User: The target is twitching motility protein PilT from the Terrabacteria group.

Target sequence: MSKQEIVYNVKEEIAMIQIIVGAKGKGKTKILIDKANSEIGAVKGNVFYLDKSNKIMYELNNKIRLINVKDYCIETPKEFIGFVCGLIAANHDLQKIYLDSFMKIACTCQEDISDVLDKIEMISTKFQVDFIISISINENDLPDTKKQNVIVAL

Starting nanobody, numbered sequentially like the target: EVQLVESGGGVVQPGRSLRLSCAASGFYLFTYDMHWVRQAPGKGLEWIGWIRPRGSTGYNPSLKSLVTISRDDSTNTLYLQMNSLRAEDTAIYYCARADIGASGSYMVYWGKGTLVTVSS

A model of the two together, with the target as the first chain:
Amino acid sequence: MSKQEIVYNVKEEIAMIQIIVGAKGKGKTKILIDKANSEIGAVKGNVFYLDKSNKIMYELNNKIRLINVKDYCIETPKEFIGFVCGLIAANHDLQKIYLDSFMKIACTCQEDISDVLDKIEMISTKFQVDFIISISINENDLPDTKKQNVIVAL
Amino acid sequence: EVQLVESGGGVVQPGRSLRLSCAASGFYLFTYDMHWVRQAPGKGLEWIGWIRPRGSTGYNPSLKSLVTISRDDSTNTLYLQMNSLRAEDTAIYYCARADIGASGSYMVYWGKGTLVTVSS
């Protein structure tokens, strides 16, 4: 009996969206990169890492596709949501998406972030894609309905 | 490279307490649900409990009063405290990391285990 067979029979309730919060410069990106690199070995499908630049390209495992969102004319939250849906539609085996610098890449702010996060959650549920999201915000300023998804507050 | 190494097992008298350790490397413990699982001789795996990233815990109802899971983030070490040990607690004890997947969670990385023998 393999450990993988045993693991399948021991299920735990886990959120499909995980959020890392904290002020700029508190180490969120390091945590997100470390998580992505340590998870890629267990993922059988495709993994994307979305960021505002290519600066971290050499820190990511080469199986992780780094996408600089700023290259693709994304200027509004609706365009960002469409972009994510487009990635999913074009990549049938996409399993995980890491979203770094969320407010920058999603073109949103603290006041409007709730709507964008709700749409990401709907996408995650509908398409069975995990999202791990880094947001430069204090936990107290995150919408209350998303605080249960916070795994790290820096 | 993700690694989990359990320690602290050995022979212990009935009624005594024992604390097991699980040293993690290659990832931060506080970013994952971590589990303890045991396997008694000739038996299947029995889930003991878990600790969530933010520190809340959950336990197998049959073991709830006998065990406590904790974590030291500064040393990246997971702990299992077991009290009032009985012969039926003789088992190999494993720690495991649960990864989130689209089809739920599953334990992907396991340690090699540490043997606890409860006998007079």

Model: Every structure and binding outcome here comes from prediction, not measurement.

User: What does D99A do in the binder's CDR3?

Model: D99 only grazes target E39 and A42. The variant ranks about the same, so the starting design remains the reference. A99 makes no steady contact, suggesting that the acid adds little here.

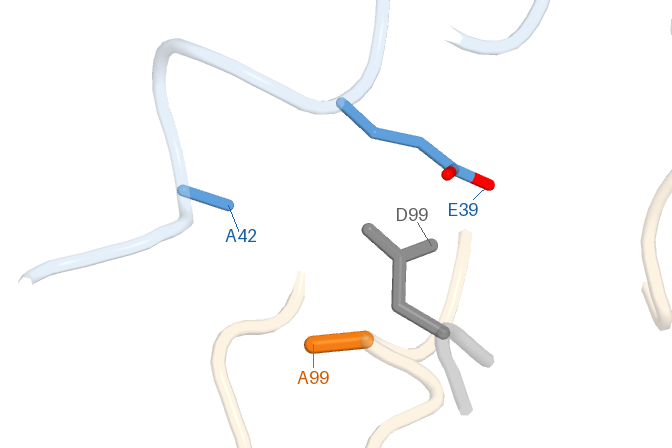
D99A beside target E39 and A42, with the old side chain gray, the new one orange and target residues blue. Each close-up shows one of several predicted models, with close polar atoms joined by dashes; some don't hold up in repeat predictions, and the text doesn't count them.

User: And Y106M, in the same loop?

Model: Y106 rests against target V7. The ranking hardly moves. Methionine brushes target V7 and Y8, so the aromatic ring seems dispensable.

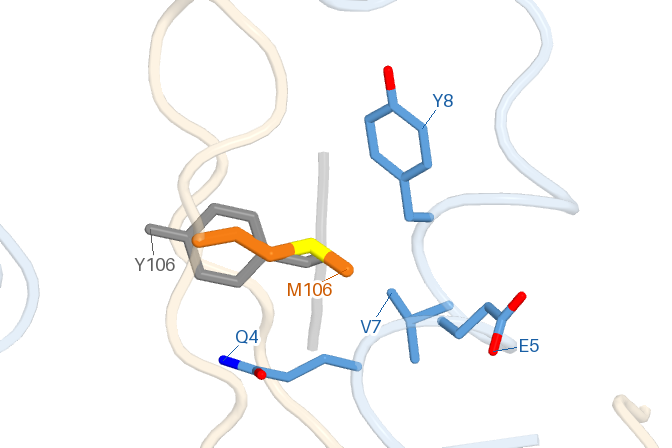
Y106M near target V7 and Y8, with the old binder laid onto the new pose.

User: What about its neighbor, S105R?

Model: S105 has no lasting target contact. This variant ranks better and becomes the reference. R105 lies against target Q95, while binder A102 gains packing on target D130. Arginine's length probably lets it reach surface that serine cannot.

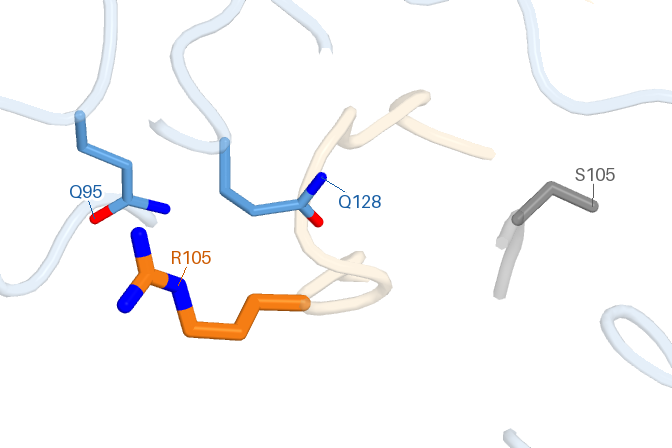
S105R near target Q95 and Q128, with the old binder laid onto the new pose.

User: How does G26S/G101H fare?

Model: G26 in CDR1 skims target S38, and G101 in CDR3 skims target I14 and D130. The pair is computed to be neutral. S26 still grazes target S38, H101 brushes target Q95 and D130, and binder R105 loses its Q95 packing. Neither added side chain appears to find a firm partner.

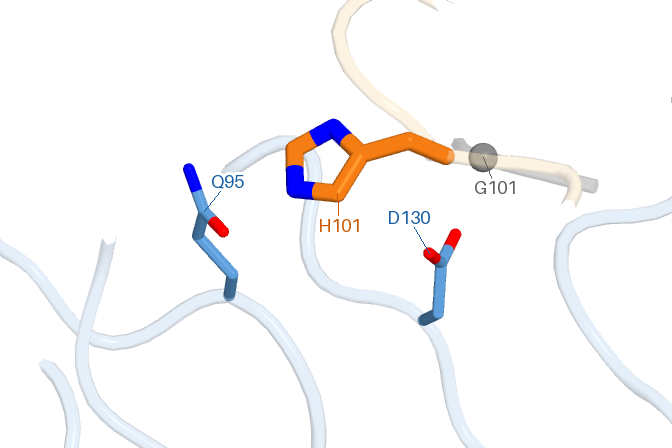
G101H beside target Q95 and D130.

User: And S56K/A102S?

Model: S56 in CDR2 has no steady contact. A102 nestles against target M16, Q128, V129 and D130, hydrogen-bonding to D130 through its backbone. Predicted binding is essentially unchanged. K56 finds no partner and S102 sits loosely. A new salt bridge from binder R52 to target E12 may offset losses that include the bridge from binder D33 to target K11.

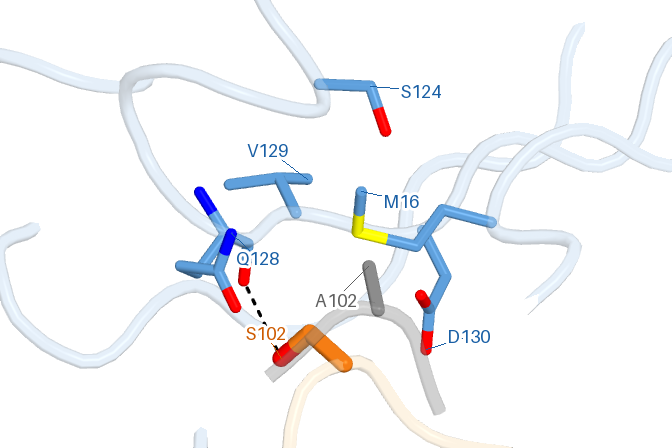
A102S among target M16, Q128, V129 and D130.

User: What happens with Y32H/P53V/D99T?

Model: Y32 in CDR1 hydrogen-bonds to target S38 and E39, P53 in CDR2 leans on target I151, and D99 grazes target E39 and A42. The variant ranks far worse. No reliable binding arrangement emerges. Losing tyrosine's hydrogen bonds is a plausible cause, but the replacements cannot be separated.

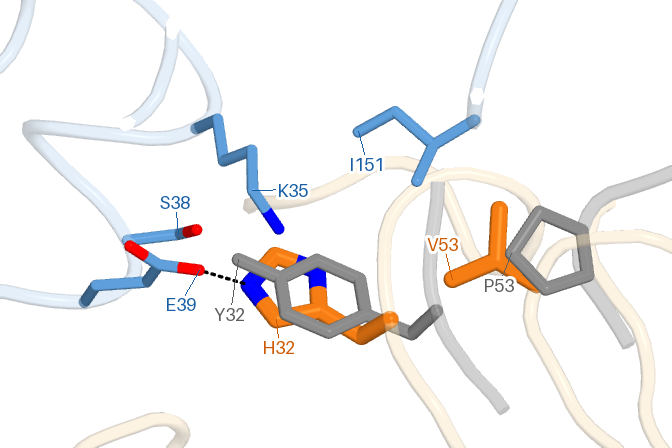
Y32H/P53V near target S38, E39 and I151.

User: What about I100T alone?

Model: I100 in CDR3 sits against target I14 and A15. The result is level with the reference, which keeps isoleucine. The smaller, more polar threonine lightly touches target Y8, Q18 and D130. Some neighboring loop packing also goes, so the contacts do not explain the tolerance.

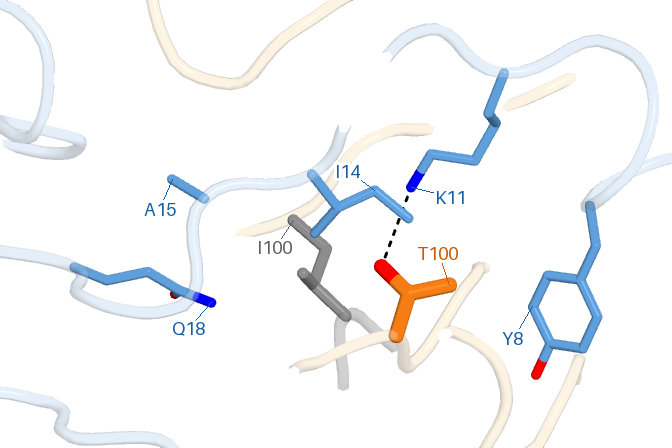
I100T near target Y8, I14, A15 and Q18.

User: And T31W/I100W?

Model: T31 in CDR1 meets target K35 through packing and a backbone hydrogen bond, while I100 contacts target I14 and A15. The pair is computed to be strongly unfavorable. The binder cannot be placed with confidence, perhaps because one or both bulky rings do not fit.

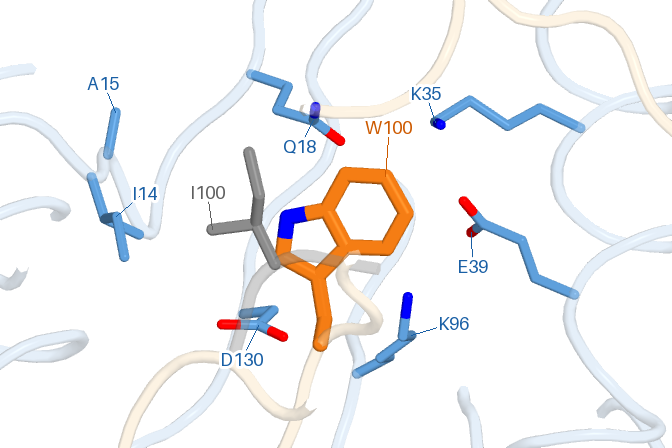
I100W near target I14, A15 and Q18.

User: What does A98D/A102S do?

Model: A98 in CDR3 brushes target V7, and A102 occupies the patch around target M16 and Q128. The variant roughly ties with the reference and is not kept. D98 forms a salt bridge with target K11, and S102 hydrogen-bonds to target D130 and the backbone of Q128 and V129. Shifted packing elsewhere, or the cost of stripping water from polar groups, may cancel these gains.

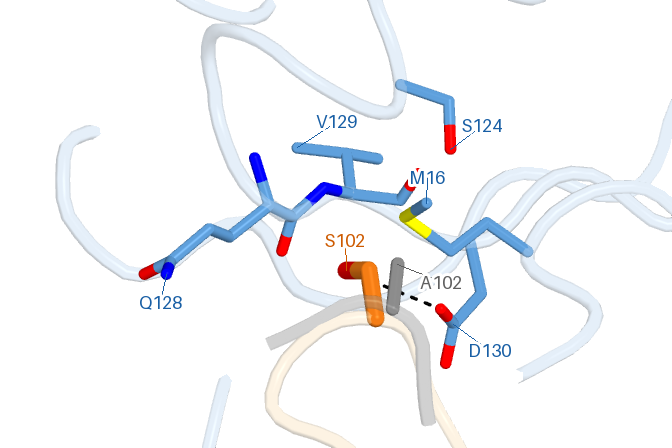
A102S beside target M16, Q128, V129 and D130.

User: How about F30M/P53T/I100T?

Model: F30 in CDR1 lies on target I31 and V152, P53 on target I151, and I100 on target I14 and A15. The combination is predicted to boost binding and becomes the reference. M30 keeps both hydrophobic partners, T100 keeps I14, and T53 adds a hydrogen bond to the target I151 backbone. That bond, which proline cannot donate, may help, though no variant isolates it.

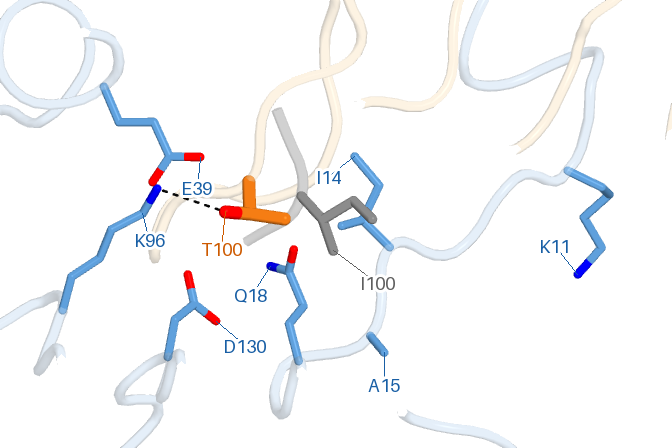
I100T near target I14, A15 and Q18.

User: And A102S alone, on this reference?

Model: Here A102 only skims target Q95, Q128 and D130. The ranking holds steady, and alanine stays. S102 merely brushes target Q95, so its hydroxyl apparently adds nothing useful.

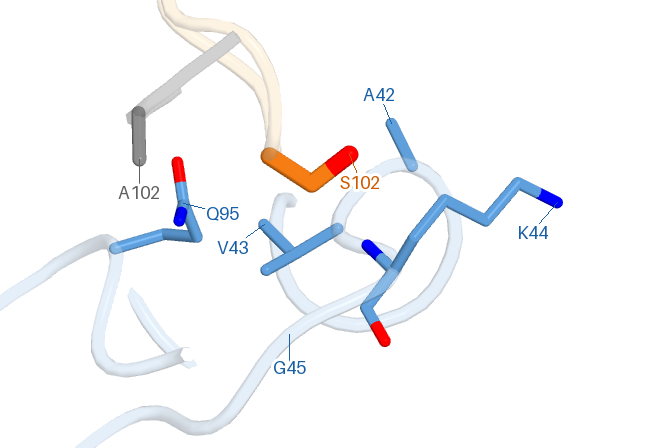
A102S near target K44 and Q95, with the old binder laid onto the new pose.

User: What comes of F27N/M30I/Y109W?

Model: F27 in CDR1 grazes target D34 and S38, M30 rests on target I31 and V152, and Y109 in CDR3 skims target S38, G41 and A42. This variant ranks worse. N27 and W109 brush only S38, and I30 keeps V152 but loses I31. Branched isoleucine may span that patch less well than methionine or phenylalanine, though the other replacements could contribute.

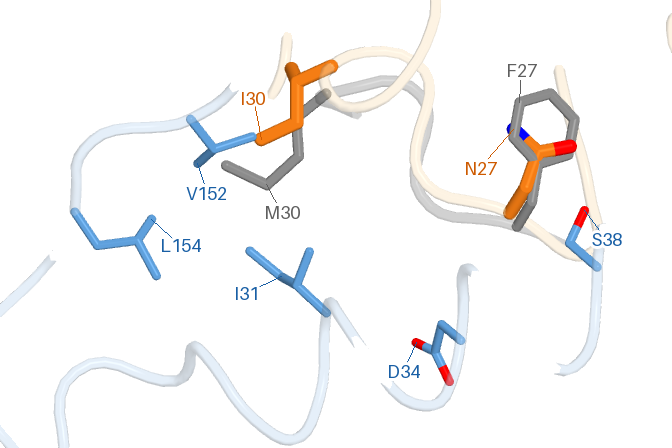
F27N/M30I near target I31, D34, S38 and V152.

User: And Y28D/M30L/Y106I?

Model: Y28 in CDR1 hydrogen-bonds to target K30 and D34 and lies against I31 and D34. M30 contacts target I31 and V152, and Y106 grazes target V7. The set is predicted to diminish binding. The binder shifts, D28 and L30 have no steady contacts, and I106 just reaches target V10. A short acid near target D34 may be repelled, helping to dislodge CDR1.

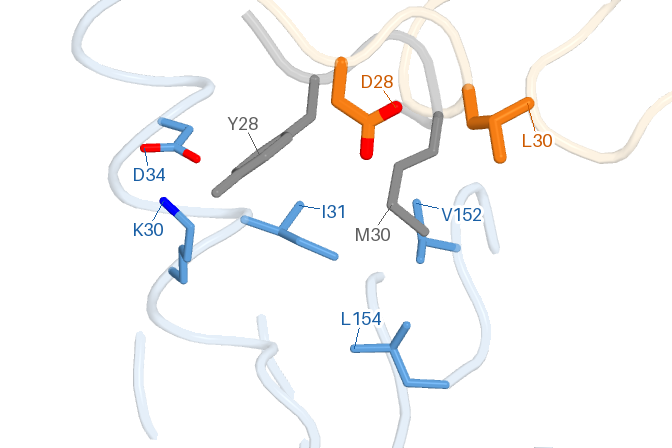
Y28D/M30L near target K30, I31, D34 and V152.

User: What about A98D/M107L in CDR3?

Model: A98 now lacks a steady contact, and M107 skims target V7. The pair is computed to be favorable and is carried forward. L107 settles against V7, while binder D98 and D33 form salt bridges with target K11 and binder W50 packs against it. Charge pairing and closer packing may cooperate, since A98D brings no gain in the earlier pairing with A102S.

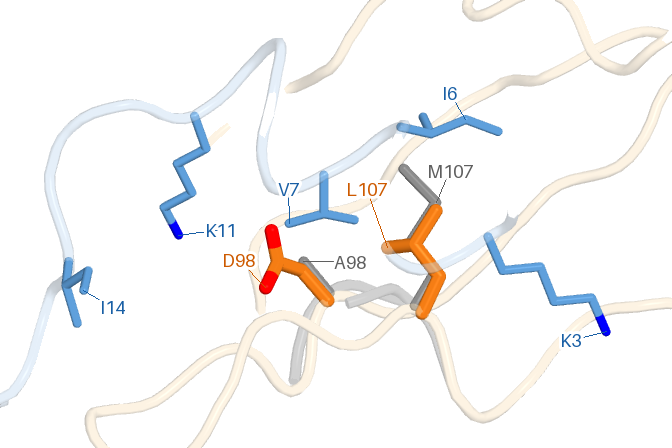
A98D/M107L near target V7 and K11.

User: How does T100L/S103H compare?

Model: In this reference, T100 rests on target V7, and S103, also in CDR3, hydrogen-bonds to target Q95. The variant ranks worse. L100 contacts target I14 instead, H103 only grazes target Q128, and binder R105 loses its bond to the target K11 backbone. The larger side chains may distort the loop.

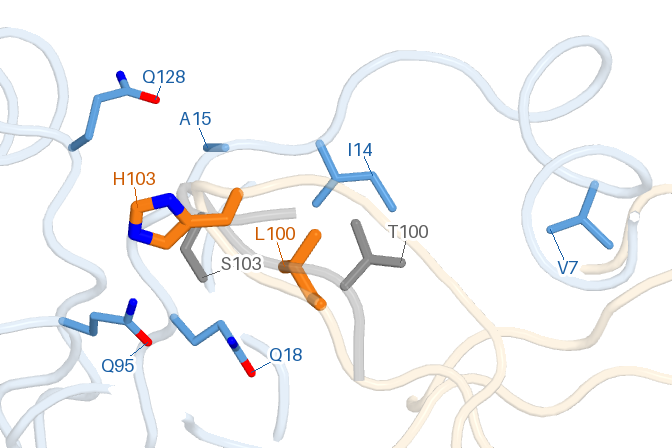
T100L/S103H near target V7, I14, Q95 and Q128.

User: And T53M/R97A?

Model: T53 bonds to the target I151 backbone, and R97 in CDR3 to both backbone and side chain of target S38. Predicted binding is sharply diminished. No dependable complex is modelled. Both replacements remove hydrogen-bonding side chains, which probably matters, but their shares are unknown.

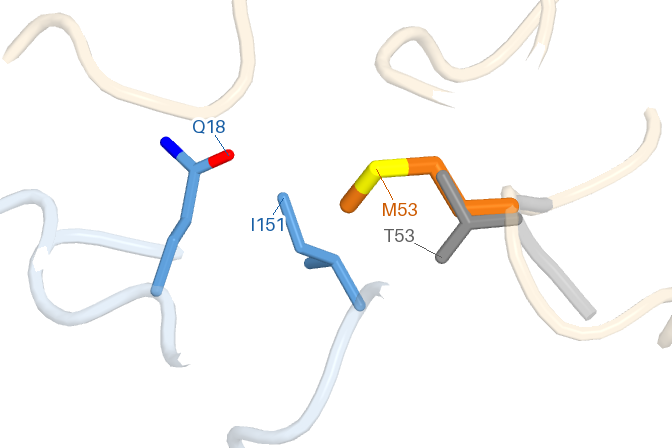
T53M near target Q18 and I151, with the variant laid onto the earlier design's pose.

User: What does D99R/T100E/A102G do?

Model: D99 lies against target A42, T100 against target V7, and A102 against target M16, Q128 and V129. This variant ranks far worse. R99 hydrogen-bonds to the target A15 backbone, and the backbones of R99 and E100 bond to target K96. However, G102 makes only glancing contacts, and binder R105 loses its bonds to target K11 and E12. The new contacts seem to come at the expense of the loop's fit.

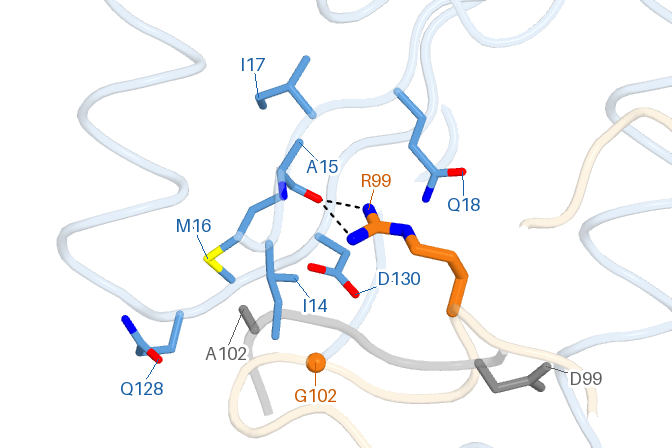
D99R/A102G near target A15, M16, Q18 and D130.

User: Which design comes out on top?

Model: The one carrying F30M/P53T/A98D/I100T/S105R/M107L. It ranks far better than the start, and its predicted interface is confident.

Final sequence: EVQLVESGGGVVQPGRSLRLSCAASGFYLMTYDMHWVRQAPGKGLEWIGWIRTRGSTGYNPSLKSLVTISRDDSTNTLYLQMNSLRAEDTAIYYCARDDTGASGRYLVYWGKGTLVTVSS

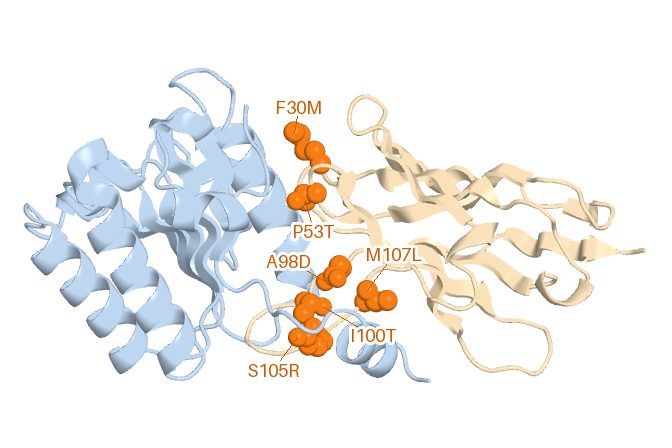
The whole complex, with the target pale blue, the binder pale orange and side chains that differ from the start as orange spheres.

User: So what does this target want from a binder?

Model: In CDR1, the predictions favor aromatic Y28 and methionine or phenylalanine at 30, covering target I31 and V152. They also favor hydrogen-bonding side chains, with binder Y32 and R97 at target S38 and binder T53 at target I151, beside a salt bridge from binder R54 to target E139.

Around target K11, they favor acids at binder 33 and 98, with hydrophobic L107 and the long R105 against target V7. Framework L45 and W47 cover target I6 and V10. Small residues suit binder 100, 102 and 103.

The predictions disfavor combinations that put tryptophans at 31 and 100, an acid at 28 or new charges at 99 and 100, or that replace Y32, T53 or R97. Those warnings come from grouped replacements, so no single change is established as the cause.